# Fitting a helical minibinder to a transposase surface

The target is a protein from Pseudomonadota bacteria, annotated as a transposase or an inactivated derivative of one, and the sequence may represent a single domain. The binding site is a group of strands bearing histidines and hydrophobic side chains, bordered by arginine-rich loops.

Target sequence: MARLARVVIPGHPHHVTQRGNGRARTFFEDGDYALYRDLLAANCKAADVQVWAWCLMPNHVHLILVPSDPDGLRRALARVHRSYAGAIQARRKRTGHFWILR

The binder has 93 residues and meets this site mainly through helices 2, 3 and 4.

Starting design: QNYVKFIFKKMAEKFGIPITEETEEFVDVLEEALKNNKNISENQVQIIVLEFMLSVVDLEFEDGKISEEQLKELREELEEEMKKVKDELIAEQ

Folding the sequences together gives this model.
Amino acid sequence: MARLARVVIPGHPHHVTQRGNGRARTFFEDGDYALYRDLLAANCKAADVQVWAWCLMPNHVHLILVPSDPDGLRRALARVHRSYAGAIQARRKRTGHFWILR
Amino acid sequence: QNYVKFIFKKMAEKFGIPITEETEEFVDVLEEALKNNKNISENQVQIIVLEFMLSVVDLEFEDGKISEEQLKELREELEEEMKKVKDELIAEQ
Repeated sequence: MARLARVVIPGHPHHVTQRGNGRARTFFEDGDYALYRDLLAANCKAADVQVWAWCLMPNHVHLILVPSDPDGLRRALARVHRSYAGAIQARRKRTGHFWILR
Repeated sequence: QNYVKFIFKKMAEKFGIPITEETEEFVDVLEEALKNNKNISENQVQIIVLEFMLSVVDLEFEDGKISEEQLKELREELEEEMKKVKDELIAEQ
């Protein structure tokens, strides 16, 4: 699960980071970055979370997100990261934790 | 000149947070976020910077550069400052 602030303040921007387990790569080809961005956009829209900016690096991400309620970040991020990890692990025929646990 | 960079450097010195290879990535992403959102307050920026600094301290521990006790102390200091800034933000309403 991505690192979240101890107290979420709706309407205010938050920095979120997520990293590959053991610092393993999380993006392997250009299509992977596109998939992550598409999942981020769709799931944040569904949770009423604004995406102000993103930085996608080969083994981690930085996000600046603005939730509308105290739980929106958790809902959106869980769906994005679970869906993305599922797609990548299925393609690569891998099991185990894709993202670092908190 | 660079508002985000200035705030980051001041806070990093205050809390003894090292500059890492991810620092420039963070500064760039926050600067991009602020391009279209210039009404963000200094307290809001400080909270975002503190959130990043917590991630840095966690990585420093994972890398064996600080002890578990140092991690606990640094996180406590950063979390105290974040609470203080959040309280100031609420008081501004």

All structures and binding outcomes here are computed, and none has been checked by experiment. Each mutant makes one edit to the running best and is compared with it.

## Helix 2 and the target's strands

The binder's Glu25, on helix 2, lies against the target's Met57 and hydrogen bonds to His60 and His62. What happens when E25A trims it to a methyl group?

Prediction: This mutant binds far worse. Ala25 only grazes the target's Cys55 and Met57. The binder's Glu22 picks up hydrogen bonds to both histidines but gives up its salt bridge to the target's Arg19, suggesting that one glutamate cannot do both jobs.

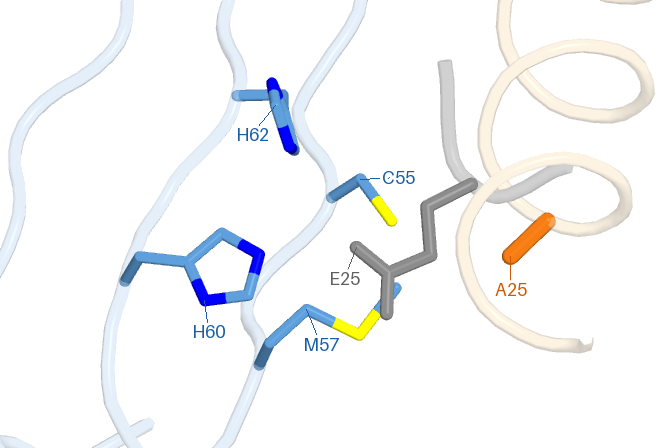
E25A near the target's Cys55, Met57, His60 and His62, with the old side chain gray, the new one orange and target residues blue. Here and below, any dashes link polar atoms that lie close in one sampled model; the text counts only contacts that most of the models share.

One turn along, the binder's Val29 nestles among the target's Ala53, Trp54, Cys55 and Ile64. How does V29I, which adds one carbon, fare?

Prediction: Binding is weaker. Ile29 keeps Cys55 and Ile64 and reaches His62, but loses Ala53 and Trp54, while the binder's Glu32 also leaves Ala53. The larger side chain probably disturbs a snug fit.

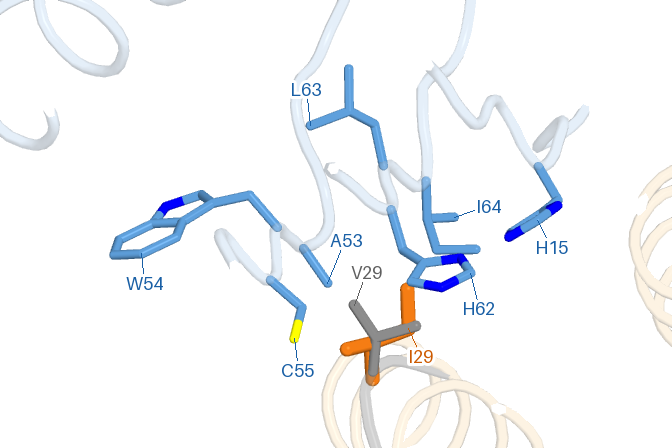
V29I among target residues including Ala53, Trp54, Cys55, His62 and Ile64.

The binder's Glu22 forms a salt bridge with the target's Arg19 and rests against His60. What does E22S do with a short, neutral side chain?

Prediction: The mutant binds worse. Ser22 makes only glancing contact with the target's His60 and His62, and the salt bridge is gone. Serine appears to lack both the reach and the charge for this spot.

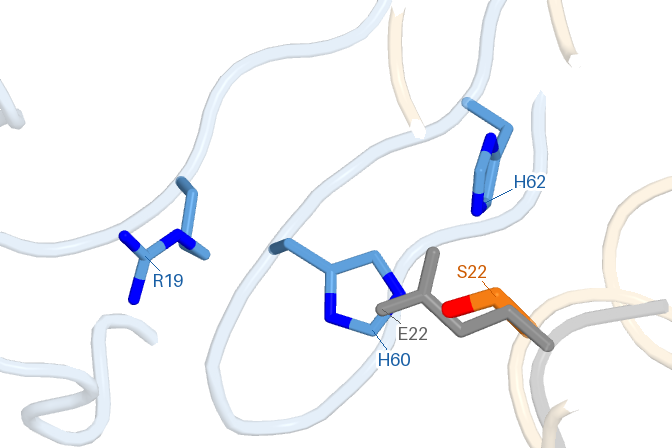
E22S with the target's Arg19, His60 and His62.

E25Q keeps the shape of the binder's Glu25 but removes its charge. How does an amide fare where the acid touches the target's Met57, His60 and His62?

Prediction: Binding weakens, though less than with alanine. Gln25 retains Met57 but loses both hydrogen bonds, and the binder's Glu22 again parts from the target's Arg19. Length seems to preserve some packing, while the histidines seem to prefer a carboxylate, a stronger hydrogen bond acceptor. The starting design remains the running best.

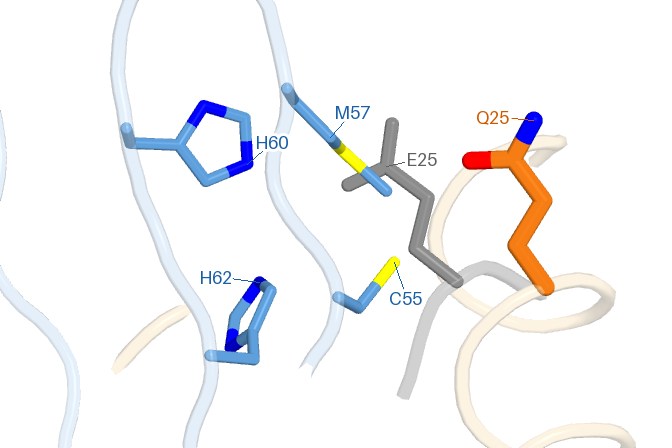
E25Q beside the target's Cys55, Met57, His60 and His62.

## Helices 3 and 4 and the loop after helix 2

On helix 3, the binder's Ile48 touches the target's Pro13. What follows when I48V removes one carbon?

Prediction: The mutant binds better, and I48V is carried forward into the running best. Val48 keeps Pro13 and adds contact with the target's His15. A smaller hydrophobic side chain may let the helix settle more comfortably against the strand.

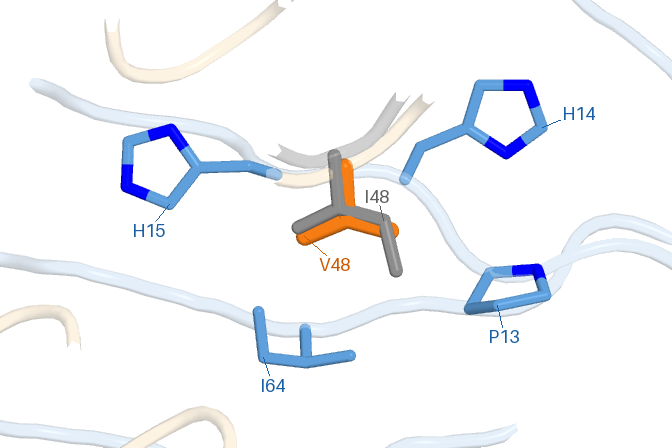
I48V with the target's Pro13, His14, His15 and Ile64.

The binder's Lys86, on helix 4, lies along the target's Val7 and Ile9. What is the effect of K86D, which shortens it and reverses its charge?

Prediction: Binding is much weaker. Asp86 forms a salt bridge with the target's Arg6 but abandons both hydrophobic neighbors. Elsewhere, the binder's Glu25 loses its hydrogen bond to the target's His62. Lysine's long carbon stem is probably worth more here than the new charge pair, and aspartate is also a poor helix former.

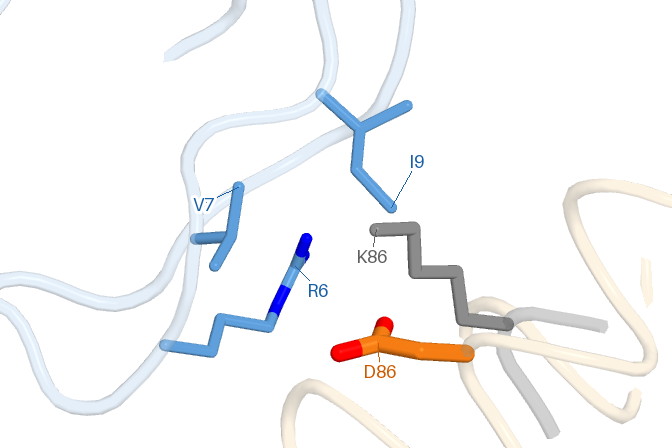
K86D next to the target's Arg6, Val7 and Ile9.

Also on helix 4, the binder's Arg75 sits close to the target's Arg3, pairing two positive charges. Does neutralizing it with R75Q make a difference?

Prediction: Binding is about the same, so Arg75 stays. Gln75 has no lasting contact with the target. Any repulsion was probably mild, as it can be between flexible side chains exposed to water.

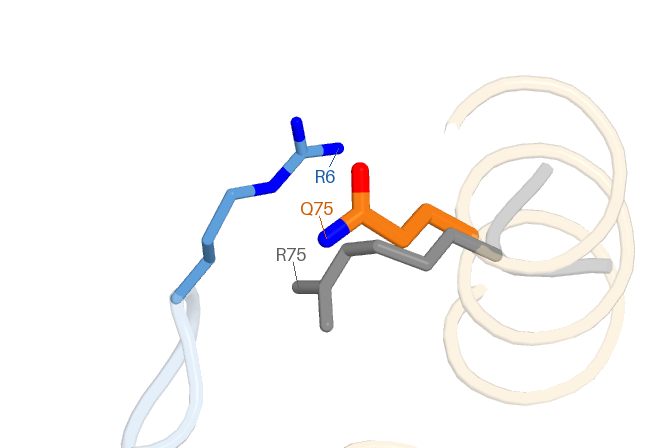
R75Q shown with the target's Arg6.

In the loop after helix 2, the binder's Asn37 leans on the target's Trp52. How does N37R, longer and positively charged, compare?

Prediction: Binding is stronger, and N37R joins I48V in the running best. Arg37 touches the same tryptophan, so no new partner explains the gain. Arginine can lay its flat, charged tip over an aromatic ring, and such a cation–π interaction is a plausible cause.

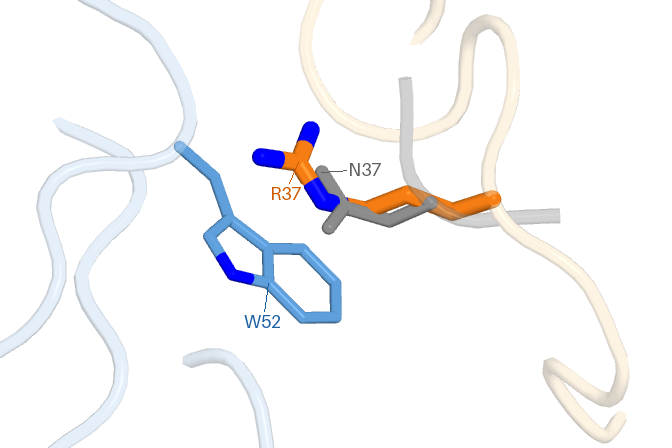
N37R against the target's Trp52.

## Helix 3 along the histidines

The binder's Phe52 sits against the target's His15 and His62. What comes of F52Y, which adds a hydroxyl to the ring?

Prediction: This mutant binds worse. Tyr52 still touches both histidines, and the only contact lost is the packing of the binder's Glu22 against the target's His62. The contacts explain little, although the hydroxyl may be awkward to accommodate without a hydrogen bond partner.

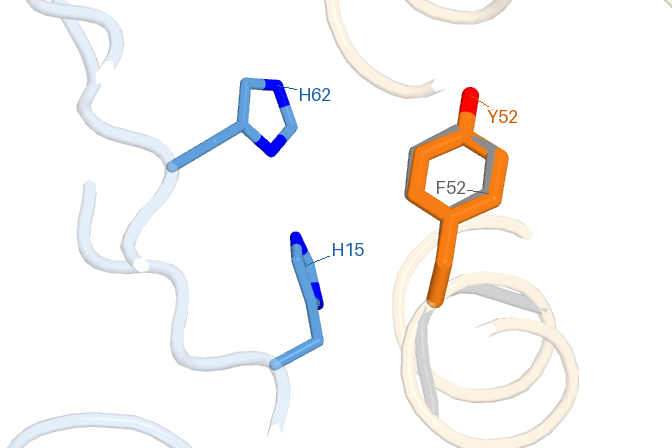
F52Y with the target's His15 and His62.

The binder's Gln44 hydrogen bonds to the target's His12 and touches both that residue and Pro13. What changes when Q44E turns the amide into an acid?

Prediction: Binding is essentially unchanged, and Gln44 is kept. Glu44 makes the same contacts, so either group seems to serve. Meanwhile the target's Arg6 swaps salt bridge partners, from the binder's Glu79 to its Glu51.

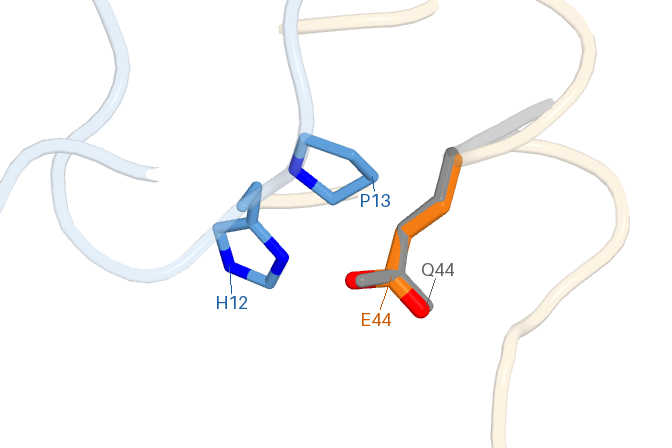
Q44E beside the target's His12 and Pro13.

F52L replaces the ring of the binder's Phe52 with a branched aliphatic side chain. How does leucine manage next to the target's His15 and His62?

Prediction: The mutant binds far worse. Leu52 holds His15 but loses His62. Helix 2 contacts shift too: Glu22 loses the target's Arg19, and Glu25 its hydrogen bond to His60. Since tyrosine costs less, a flat ring spanning both histidines appears important, ideally one with no hydroxyl.

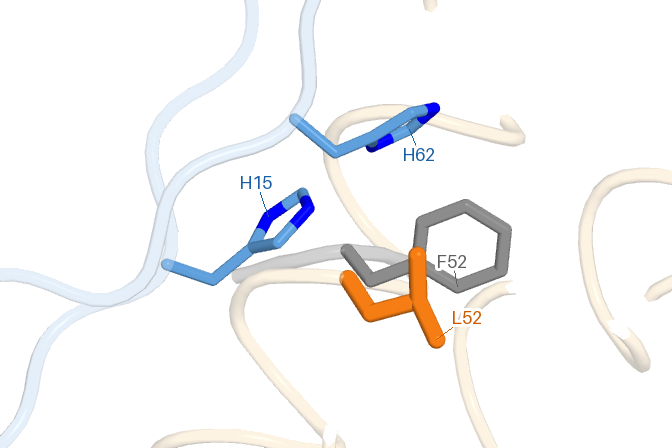
F52L near the target's His15 and His62.

The binder's Glu51 touches the target's Ala5 and His14 and hydrogen bonds to the backbone of His15. What happens when E51S shortens it?

Prediction: Binding is weaker. Ser51 touches His15 but lacks the backbone hydrogen bond and the other two contacts. The binder's Ile47 gains contacts with the target's Ile9, His12 and His14, apparently without making up the loss. Glutamate's reach to the strand backbone probably helps anchor helix 3.

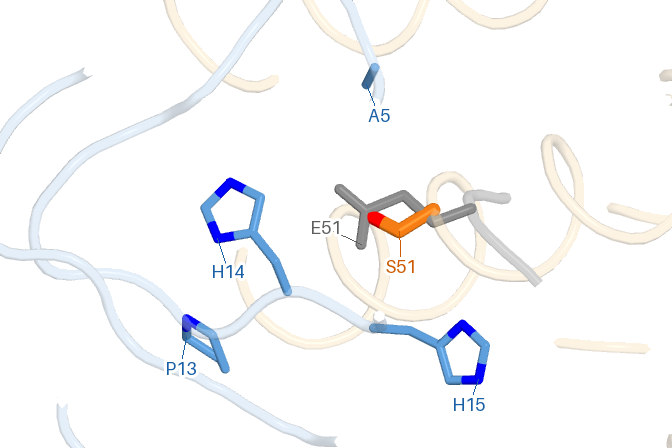
E51S with the target's Ala5, Pro13, His14 and His15.

## The tryptophan, the strands and the flanking arginines

The binder's Arg37 rests on the target's Trp52. How does the charge reversal R37E play out?

Prediction: The mutant binds worse. Glu37 still touches Trp52, as asparagine and arginine do, so contact alone does not separate the three. Arginine's lead over both fits the idea that the electron-rich ring favors a positive neighbor.

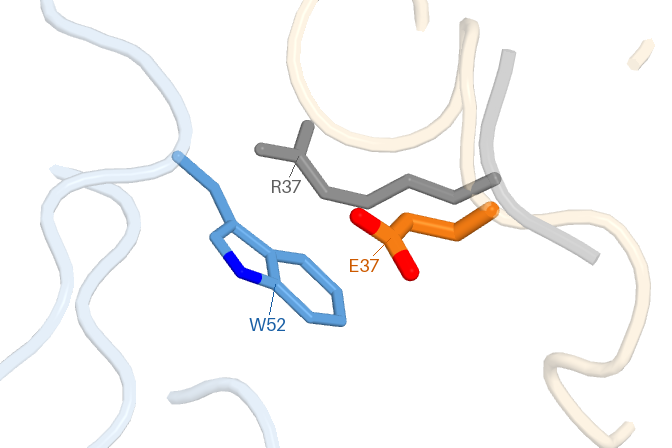
R37E against the target's Trp52.

On helix 2, the binder's Phe26 touches the target's His15. What does the larger ring system of F26W bring?

Prediction: Binding is much weaker. Trp26 reaches the target's His62 and Ile64 as well as His15, yet the binder's Glu22 loses its salt bridge to Arg19 and its packing against His60 and His62. The extra bulk probably shifts helix 2, so additional contacts come at the expense of fit.

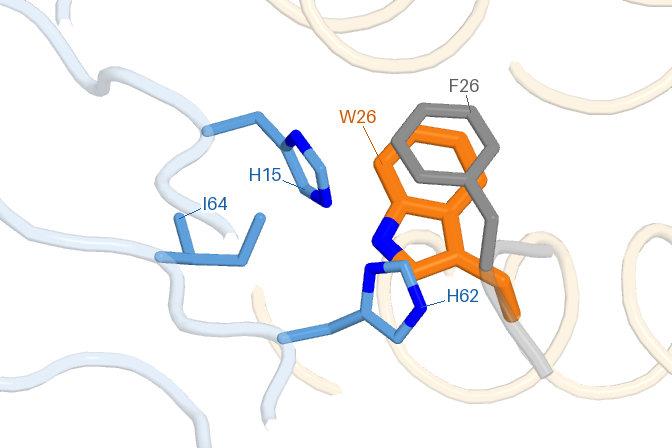
F26W among the target's His15, His62 and Ile64.

In the running best, the binder's loop residue Ile40 also touches the target's Trp52. Does I40L, with the same atoms branched differently, behave differently?

Prediction: This mutant binds worse. Leu40 keeps Trp52, but the binder's Gln44 loses the target's Pro13, and Glu79 loses its salt bridge to Arg6. The cause is unclear, though isoleucine's branch near the backbone may help shape the loop.

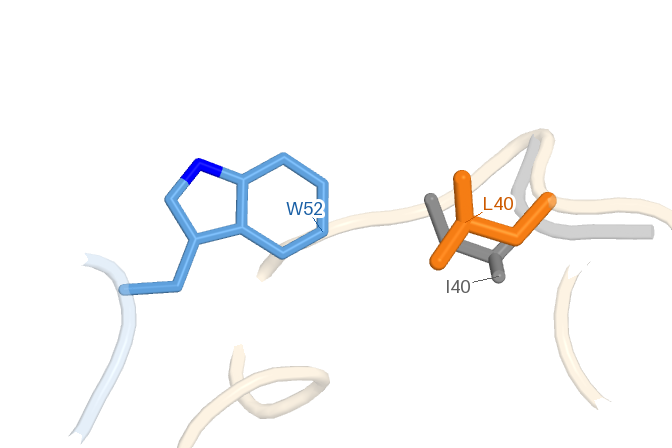
I40L beside the target's Trp52.

On helix 3, the binder's Asp63 forms a salt bridge with the target's Arg23. What is the result of removing the charge with D63S?

Prediction: Binding is about level with the running best, which keeps Asp63. Ser63 just brushes Arg23. This salt bridge seems to contribute little, perhaps because water competes for both partners.

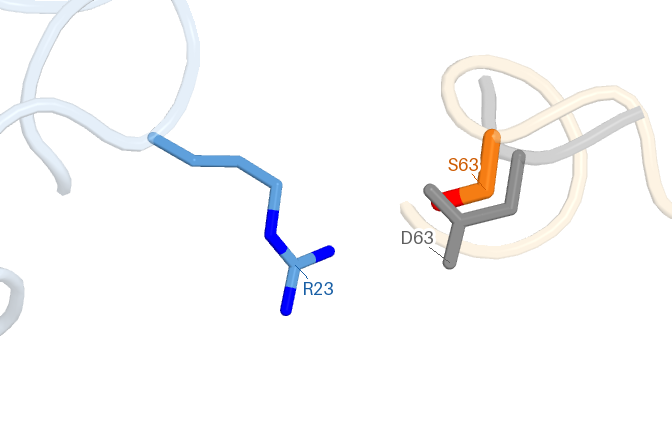
D63S with the target's Arg23.

The binder's Glu22 pairs with the target's Arg19, lies against His60 and His62, and by now also hydrogen bonds to His62. How does the polar ring of E22H fare there?

Prediction: Binding is weaker. His22 touches and hydrogen bonds to His60 but loses Arg19 and His62. Like serine, histidine has no negative charge to offer the arginine, which likely explains why both fall short.

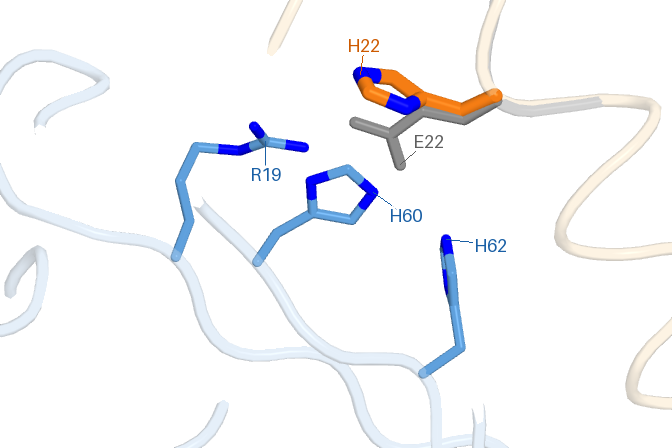
E22H with the target's Arg19, His60 and His62.

## What this surface asks of a binder

The best design overall carries I48V and N37R and is predicted to bind far better than the starting design.

Final design: QNYVKFIFKKMAEKFGIPITEETEEFVDVLEEALKNRKNISENQVQIVVLEFMLSVVDLEFEDGKISEEQLKELREELEEEMKKVKDELIAEQ

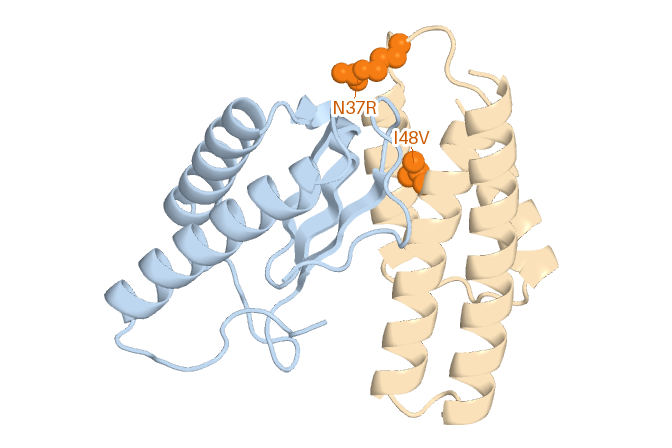
The whole final complex, with the target pale blue, the binder pale orange and the side chains that differ from the start as orange spheres.

The predictions favor glutamates at binder positions 22 and 25, facing the target's Arg19, His60 and His62, and another at 51 to reach the backbone of His15. They favor phenylalanines at 26 and 52 beside the histidines, and compact valines at 29 and 48. Next to the target's Trp52, the preferred binder residues are Arg37 and Ile40, while the long stem of Lys86 suits the target's Val7 and Ile9.

Binder positions 44, 63 and 75 look more tolerant, each accepting the one substitution tried. The predictions argue against adding bulk at 26 or 29, losing the ring at 52, neutralizing the key glutamates, or placing an acid at 37 or 86 simply because the target is rich in arginine.